# Reading side-chain swaps at an antibody interface

The target is a dATP/dGTP diphosphohydrolase N-terminal domain-containing protein from Candidatus Campbellbacteria.

Target sequence: MERYQYARAVEKMMEAIPKEIGERKFHSEKHAYACSAEEKYAHCKYLLNNVLSLFDIGKKEKASRHLAFAQALLWTQSKFSIKELMEANMPDEAEFSEYK

Starting antibody Fv, numbered sequentially along each chain: VH: QVQLVQSGAEVKKPGASVKVSCKASGYTKFNNSVNWVRQAPGQGLEWMGLIVRNDGEANYAQKLQGRVTMTTDTSTSTAYMELRSLRSDDTAVYYCARQDHLHYLEYWGQGTLVTVSS VL: DIQMTQSPSSLSASVGDRVTITCKASQNIGNYLGWYQQKPGKAPKRLIYSASKLESGVPSRFSGSGSGTEFTLTISNLQPEDFATYYCQQTFGATFTFGQGTKLEIK

Predicted starting complex, target first:
């Protein structure tokens, strides 16, 4: 994915999270069944807030893992279907040509 | 509310080093990248670099590469910027700023004046 | 690095006026542009993000527009508290360059 695709996906995912929820990293030993919806949203914010920074320092694989994990959490919270997530990551020729 | 509180003003001689701290207080933790921006007297804003989370990964402005080190301490919610081999043109107010998910600088510290003079 | 050029460098206006500040990017940056206000002795404050989105608590007399390479900040019905220096910033690239600033003075 190109930088503009990460930025677009991050923006779309962030819009689905209630704005009053602060970001918070999961406790490393906690299982998903022990996490509330609020905790899952808080972790999504943590992941999404770092995607572009990771890309920009050359850690593209880590940026992709952060985005994918956030998208999976949002899917479990019924914010997006799999189809909507796939479309959020797809290239957009019109948007790409604007950056050129 | 979200506050970033920086260490106090410093006076240094050319060739010395300075280390400015930035502590997040209230609700805010630094889970995001922390940016450092400086402003020489009467001049505009100059981006210095960022530190990505608490894992020590940093991206510096090319002009400062080799003279700057940015670090974090997650146990105290504090970010640090160290500038070495100081010159008189490093005299500036140094700001820390927390970015949002699209890199806009949403919260700023109060600024730290660093004066470099003989 | 992506260069950001603001115009004008300074501007005099009266309370109640409408002013426009322009920012030009050296390459297409999409809508990845922010606007900041800075008063003397204070840290900058975010006004606009994503070219046109208003920060919470910022008066609606502030508006941003543009995409690609040319962007504007418009301030309608100027108030005494609006006299400050304004900066644009691009967040498209790996380095986050600012415009040189526009000083808005009361006249």

Nothing here is measured; every structure and outcome is a computed prediction.

## Candidate 1

How would heavy D55E/light G93S change the interaction with the target? It is predicted to strengthen it greatly.

The starting antibody cannot be placed reliably on the target, but this one can. Heavy E55, in CDR-H2, lies against target L54, I57 and K62 and forms salt bridges with K59 and K62. Glutamate's extra methylene may help it reach both lysines. Light S93, in CDR-L3, only grazes target R3, though its contribution cannot be separated out. Both swaps are carried forward.

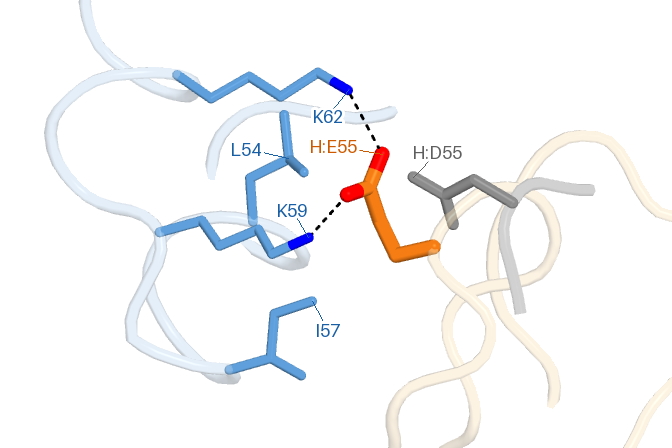
Heavy D55E, with the old side chain in gray, the new one in orange, and target L54, I57, K59 and K62 in blue. Here and below, any dashes link polar atoms that lie close in one sampled model; some don't hold up in repeat predictions, and the text doesn't count them.

## Candidate 2

If the heavy H101S/light Y32D variant were made, would it lose grip on the target? Yes, its modelled grip loosens sharply, and the pair is dropped.

In CDR-H3, heavy H101 covers target V10, M14 and N49, whereas serine reaches only N49. In CDR-L1, light Y32D trades packing on target A7 for a salt bridge with R8. Removing two rings probably costs more nonpolar contact than is recovered, even with heavy L102 now meeting target V10.

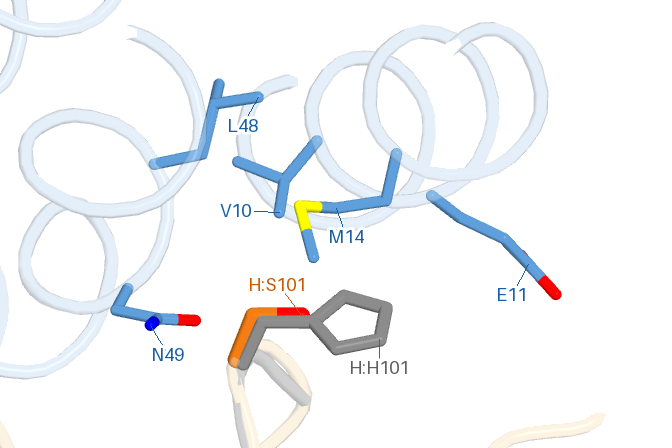
Heavy H101S beside target V10, E11, M14, L48 and N49.

## Candidate 3

Consider heavy E55T/E57V. Does it raise, lower, or preserve binding? It lowers predicted binding steeply, leaving no dependable pose.

In the best design so far, both CDR-H2 glutamates pair with target K59, and heavy E55 also pairs with target K62. Threonine and valine are shorter and uncharged, so the likely cause is that these lysines lose their partners. Both glutamates stay.

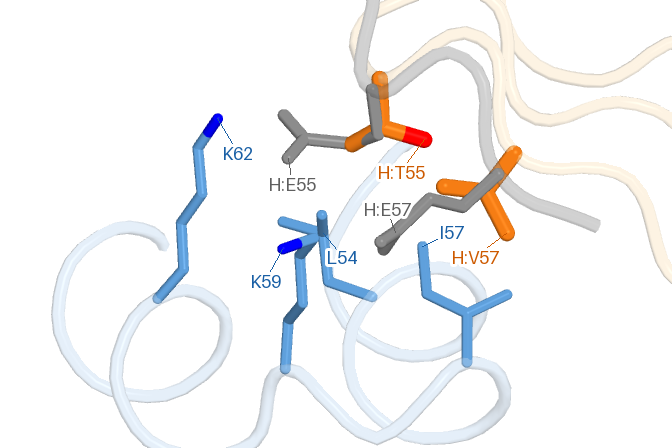
Heavy E55T/E57V with target L54, I57, K59 and K62.

## Candidate 4

If the binder carried heavy N32Q/light I29G, would its binding get stronger? No, it is expected to weaken instead.

Heavy N32, in CDR-H1, rests against target N50 and hydrogen-bonds to it. The longer glutamine bonds to target E23 instead. Heavy R53 gains contacts with target E23 and Y46, but heavy R98 loses its salt bridge to target E23 and heavy H103 its bond to target R3. Light I29G shifts a faint contact from target F96 to Y99, and glycine may loosen CDR-L1. Neither swap is kept.

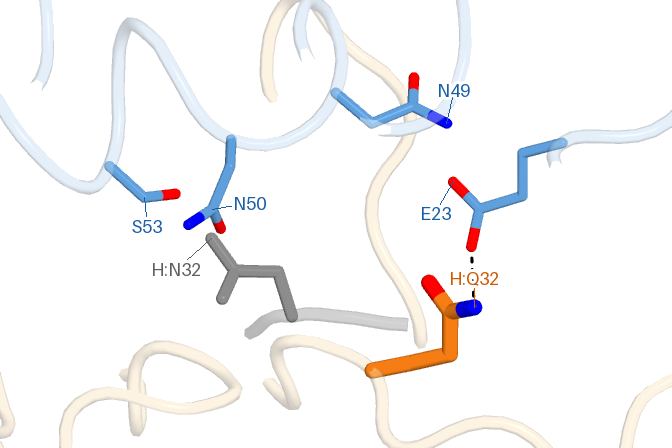
Heavy N32Q among target E23, N49, N50 and S53.

## Candidate 5

What happens to affinity when heavy N54Q/light G30Y is introduced? Predicted affinity holds about steady.

Both original residues only skim the target. Heavy Q54 now hydrogen-bonds to target Y46 and H66, and light Y30 lies against target Y4 and E95. The added contacts bring no clear gain, perhaps because ordering and desolvating larger side chains offsets them. The best design so far is unchanged.

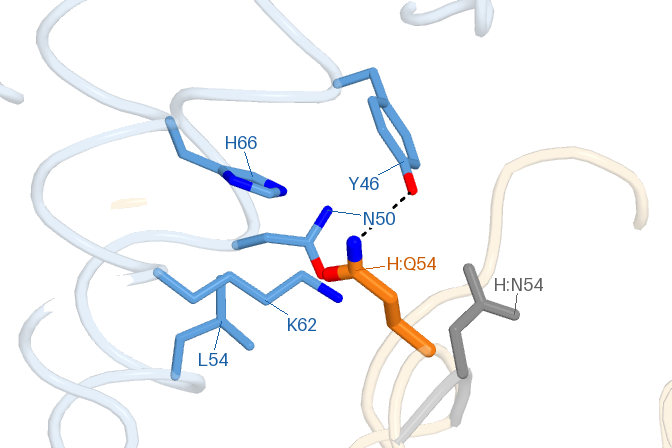
Heavy N54Q near target Y46, N50, L54, K62 and H66.

## Candidate 6

How would light S50L/K53L change the interaction? It is predicted to weaken it severely, so the pair is set aside.

In CDR-L2, light K53 forms salt bridges with target E11 and E15, a helical turn apart. Leucine there makes no lasting contact. Light L50 sits closer against target E11 than serine does, but hydrocarbon is probably a poor substitute for positive charge on this acidic patch.

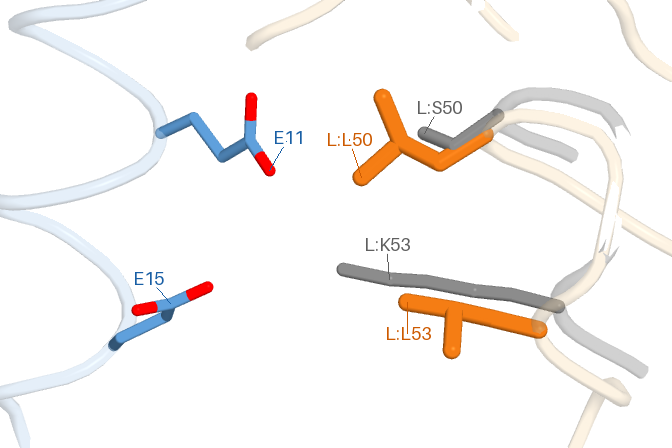
Light S50L/K53L with target E11 and E15.

## Candidate 7

If the light I29D/F92I variant were made, would it lose grip? Yes, its computed grip becomes much looser.

The ring of light F92, in CDR-L3, nestles among target Y4, F96 and Y99. Isoleucine keeps the backbone hydrogen bond to target R3 but loses this aromatic packing, which suggests that being hydrophobic is not enough here. Light I29D also gives up a slight touch on target F96. Both swaps are discarded.

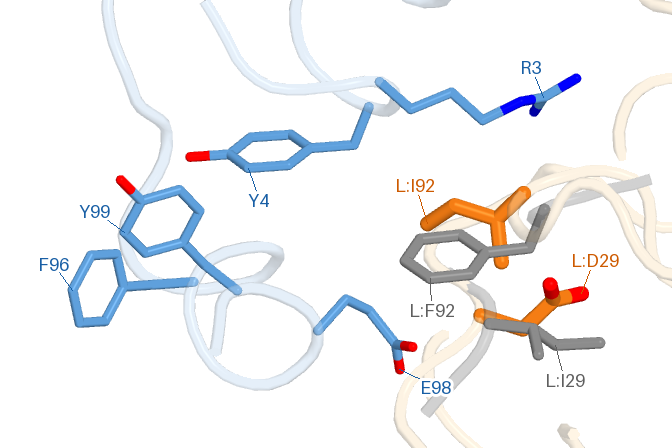
Light I29D/F92I with target R3, Y4, F96, E98 and Y99.

## Candidate 8

Consider heavy N31Y/A58F. Does it raise, lower, or preserve binding? It lowers modelled binding greatly and is not retained.

Heavy N31 only brushes target E23 and N50, while tyrosine spreads over E23, K25 and Y46 and bonds to E23 through its backbone. Heavy A58F loses a faint contact with target I57, and heavy N59 and H103 lose contacts with target D56. The bulky phenylalanine may disturb CDR-H2, but either swap could be responsible.

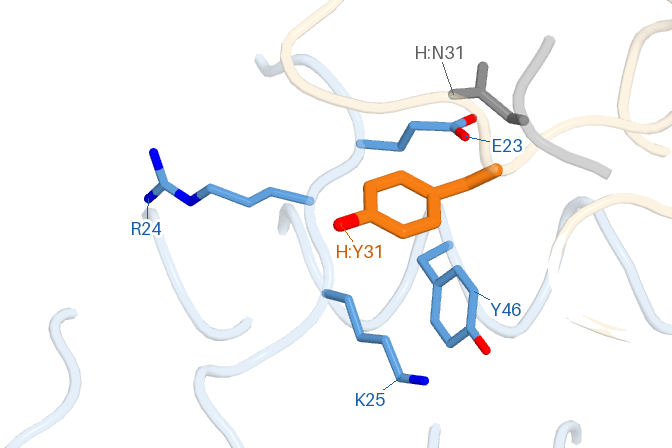
Heavy N31Y beside target E23, R24, K25 and Y46.

## Candidate 9

If the binder carried heavy S33Q/light F92Y, would its binding get stronger? No, it is predicted to become far weaker.

Heavy S33Q replaces a hydrogen bond to target S53 with simple packing. Light Y92 keeps the backbone bond to target R3 but, like isoleucine, no longer engages target Y4, F96 and Y99. That site may fit phenylalanine too closely to accept an added hydroxyl. The best design so far stands.

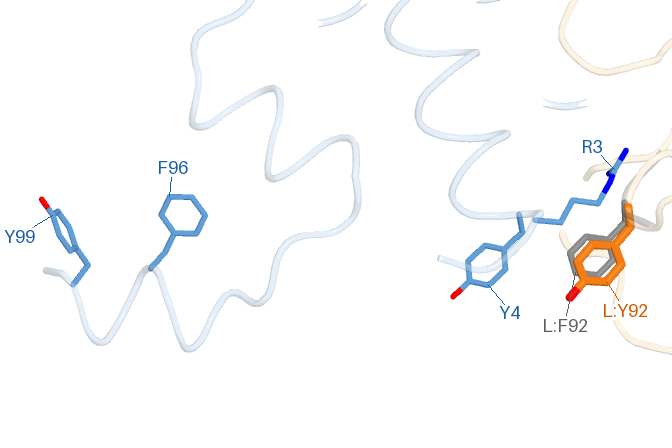
Light F92Y with target R3, Y4, F96 and Y99.

## Candidate 10

What happens to affinity when light G30D/K53R is introduced? Computed affinity falls, and the swaps are left behind.

Light D30 gains a salt bridge with target R8, where glycine only skims target E95 and F96. Light R53, however, hardly reaches target E11 and E15, both of which lysine bridges. Arginine preserves the charge, so the shape of the charged group seems to matter too.

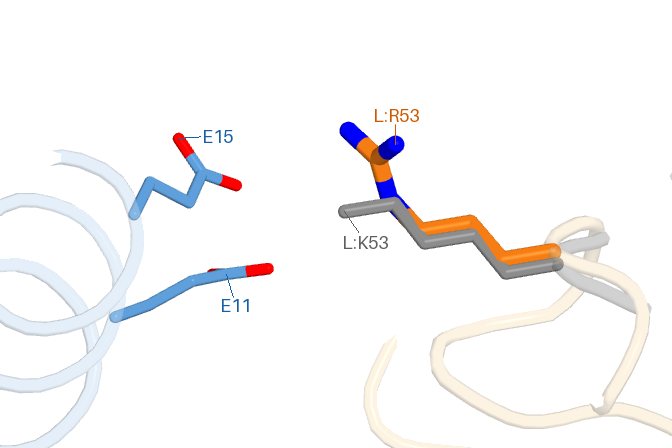
Light K53R beside target E11 and E15.

## Candidate 11

How would heavy R98Y/light A94L change the interaction? It is expected to weaken it greatly.

At the base of CDR-H3, heavy R98 forms a salt bridge with target E23, while tyrosine finds no stable partner. Light L94 meets target D56 just as alanine does, but heavy N59 loses its packing there and heavy H103 its packing on target S53. Lost charge and crowding are both plausible causes. Neither swap survives.

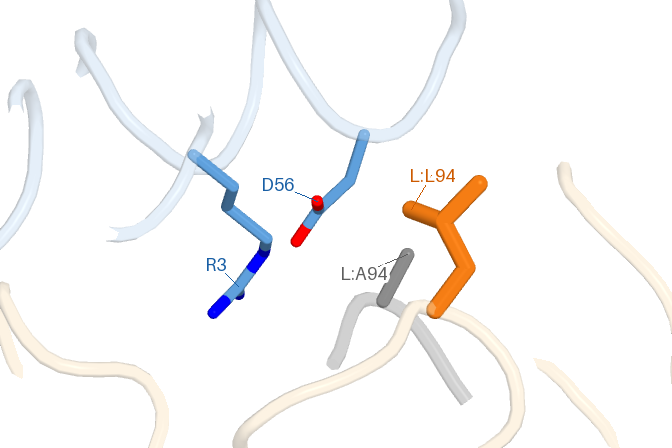
Light A94L near target R3 and D56.

## Candidate 12

If the heavy V52Y/A58L variant were made, would it lose grip? Yes, its predicted grip loosens, and it is passed over.

Heavy V52 sits on target S53 and I57, and tyrosine extends this to D56. Heavy L58 makes no lasting contact. Although heavy R53 gains partners, heavy E55 comes away from target L54 and I57, and heavy S33 loses its bond to target S53. The added bulk may push CDR-H2 out of a better fit.

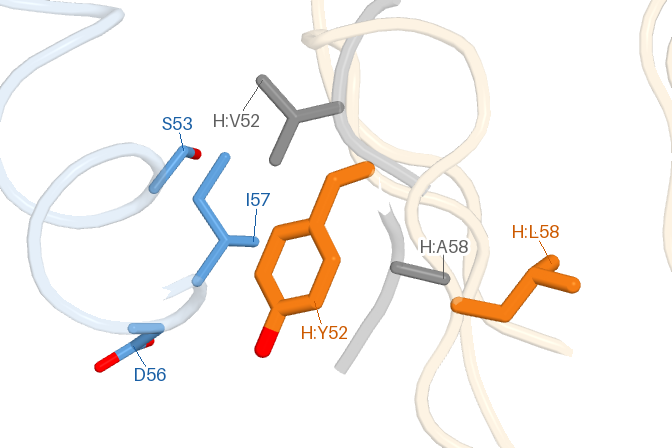
Heavy V52Y/A58L with target S53, D56 and I57.

## Candidate 13

Consider heavy H101M/light S50F. Does it raise, lower, or preserve binding? It lowers predicted binding drastically, and the antibody can no longer be placed with confidence.

With no new contacts to read, any explanation is tentative. Flexible methionine may fail to reproduce the fit of heavy H101 on target V10, M14 and N49, or light F50 may crowd target E11, which serine only grazes. Both swaps are rejected.

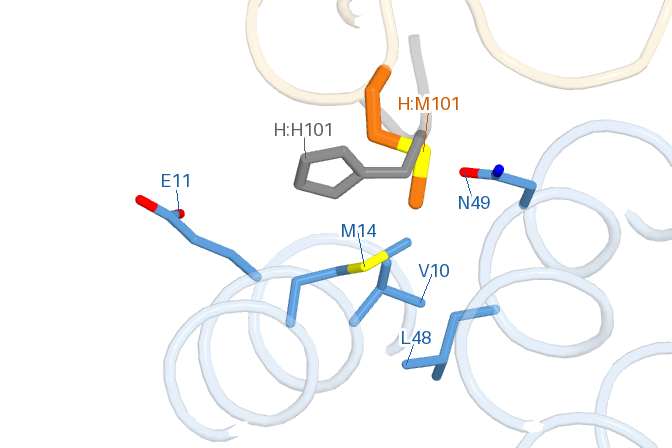
Heavy H101M with target V10, E11, M14, L48 and N49.

## Candidate 14

If the binder carried heavy A58M/light A94H, would its binding get stronger? No, modelled binding weakens by a wide margin.

Each new residue keeps alanine's partner: heavy M58 brushes target I57, and light H94 rests on target D56. Meanwhile heavy N59 loses its packing on target D56, and light F92 on target Y4. As in the earlier enlargements at these positions, extra volume may unsettle the neighbours. Both alanines remain.

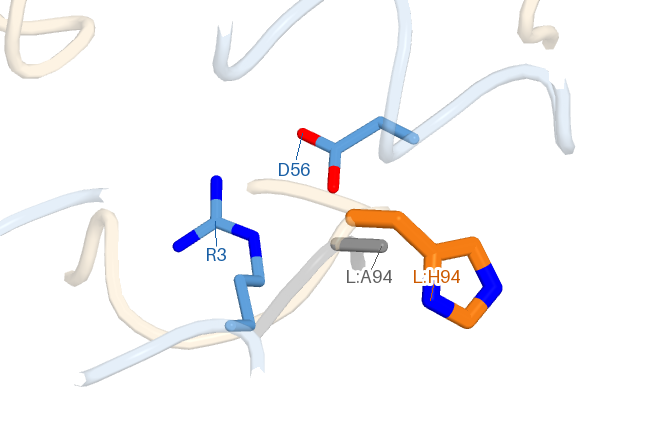
Light A94H beside target R3 and D56.

## Candidate 15

What happens to affinity when heavy S33A/H103A is introduced? Predicted affinity rises, making this the best design so far.

Heavy S33 hydrogen-bonds to target S53, and heavy H103 bonds to target R3, S53 and D56 while pressing on L52 and S53. The alanines keep only faint contacts, and heavy E57 loses its salt bridge to target K59. In return, light F96 settles on target R3 and heavy N59 bonds to the backbone of target D56. The contacts alone do not explain the gain; smaller residues may relieve crowding or the cost of burying polar groups.

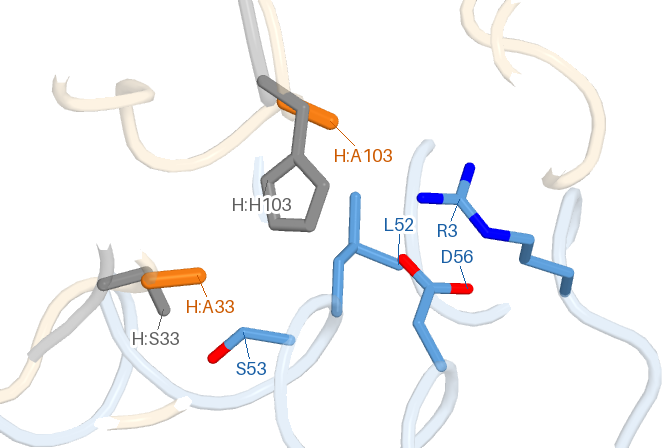
Heavy S33A/H103A with target R3, L52, S53 and D56.

## Candidate 16

How would heavy E57L/light S50K change the interaction? The prediction is that it likely wouldn't change much, so neither swap is adopted.

Heavy E57 now simply leans on target I57, and leucine does likewise while also reaching target K59. Light S50K turns a hydrogen bond with target E11 into a salt bridge with packing. Losses elsewhere, including the backbone bond from light F92 to target R3, may cancel any benefit.

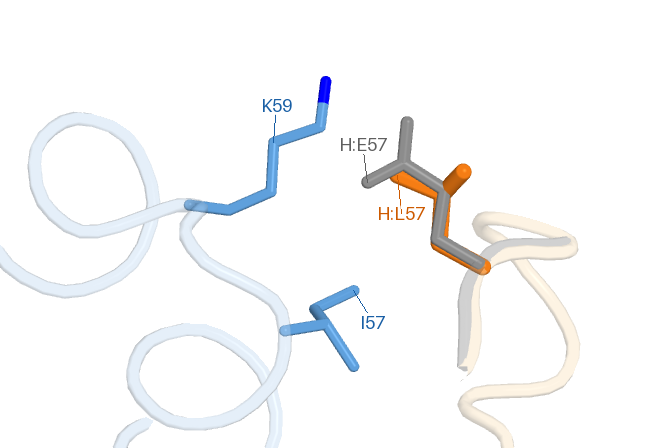
Heavy E57L near target I57 and K59.

## Candidate 17

If the heavy K29S/A103S variant were made, would it lose grip? No, its computed grip tightens, and both swaps are kept.

Heavy S103 hydrogen-bonds to target R3, which alanine only grazes, restoring a bond without histidine's bulk. Heavy K29 has no stable contact and serine just brushes target E23, but its neighbours gain: the heavy F30 backbone bonds to target E23, and heavy N31 bonds to the backbone of target N49. Either loop could supply the improvement.

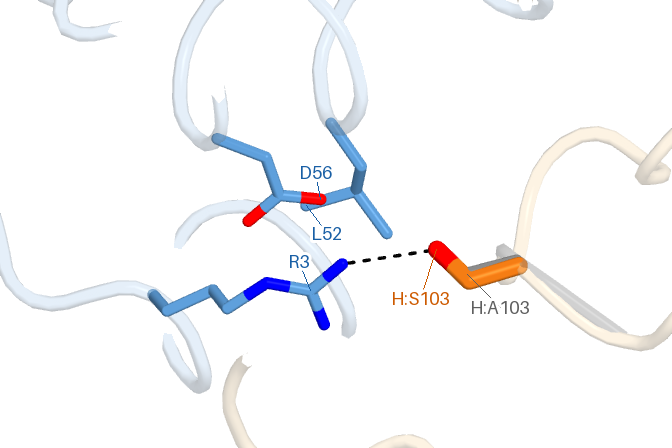
Heavy A103S beside target R3, L52 and D56.

## Candidate 18

Consider heavy N31Q/L102R. Does it raise, lower, or preserve binding? It lowers predicted binding and is not carried forward.

Heavy N31Q leaves target N49 for R24, Y46 and N50, while heavy F30 and N32 lose their backbone bonds to target E23 and N50, respectively. Heavy R102 gains a salt bridge with target E11 but gives up leucine's packing on A7. The new bridge apparently cannot offset these losses.

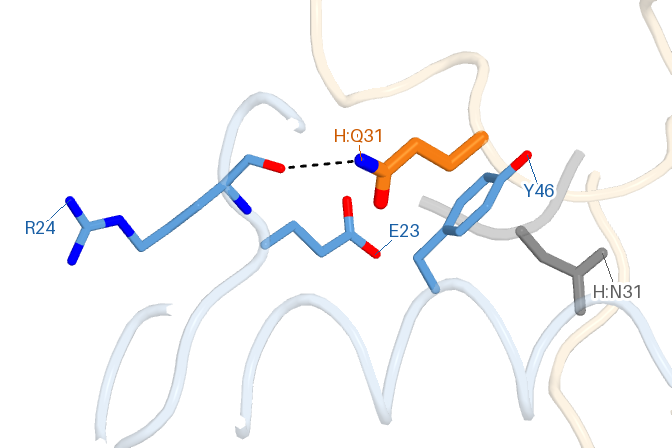
Heavy N31Q with target E23, R24 and Y46, the old binder overlaid on the new pose.

## What this target wants from a binder

The best design overall is candidate 17, which carries heavy K29S/S33A/D55E/H103S and light G93S. It has a confidently modelled interface and is predicted to bind far better than the start.

Final sequence: VH: QVQLVQSGAEVKKPGASVKVSCKASGYTSFNNAVNWVRQAPGQGLEWMGLIVRNEGEANYAQKLQGRVTMTTDTSTSTAYMELRSLRSDDTAVYYCARQDHLSYLEYWGQGTLVTVSS VL: DIQMTQSPSSLSASVGDRVTITCKASQNIGNYLGWYQQKPGKAPKRLIYSASKLESGVPSRFSGSGSGTEFTLTISNLQPEDFATYYCQQTFSATFTFGQGTKLEIK

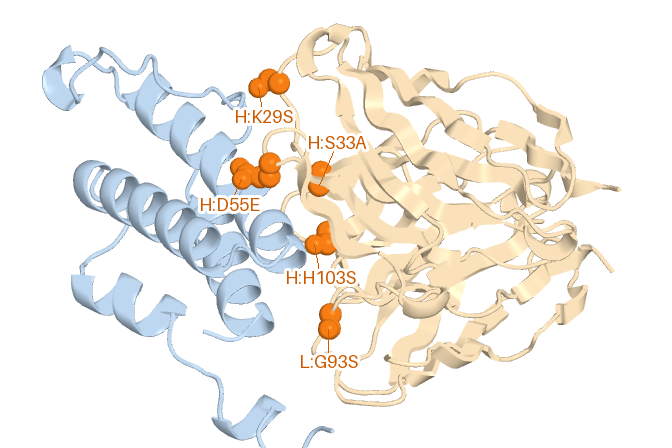
The whole final complex, with the target in pale blue, the binder in pale orange and side chains that differ from the start as orange spheres.

Every candidate changes two residues, so preferences at single positions are inferences. The predictions favor well-placed opposite charges at two patches: glutamate at heavy 55 for target K59 and K62, and lysine at light 53 for target E11 and E15.

For packing, they favor phenylalanine at light 92 against target Y4, F96 and Y99, and histidine at heavy 101 against target V10, M14 and N49. Heavy L102 and light Y32 cover target A7, heavy V52 meets target S53 and I57, and light F96 lies on target R3 and D56.

Elsewhere they favor compact side chains: asparagines at heavy 31 and 32 to bond with target N49 and N50, serine at heavy 103 to bond with target R3, and alanines at heavy 33, heavy 58 and light 94.

The predictions argue against enlarging those compact residues, stripping the charge from heavy 55 or light 53, and assuming that a similar residue will serve at light 53 or 92. Added contacts often come with no predicted gain, so judge each swap by what its neighbours lose as well.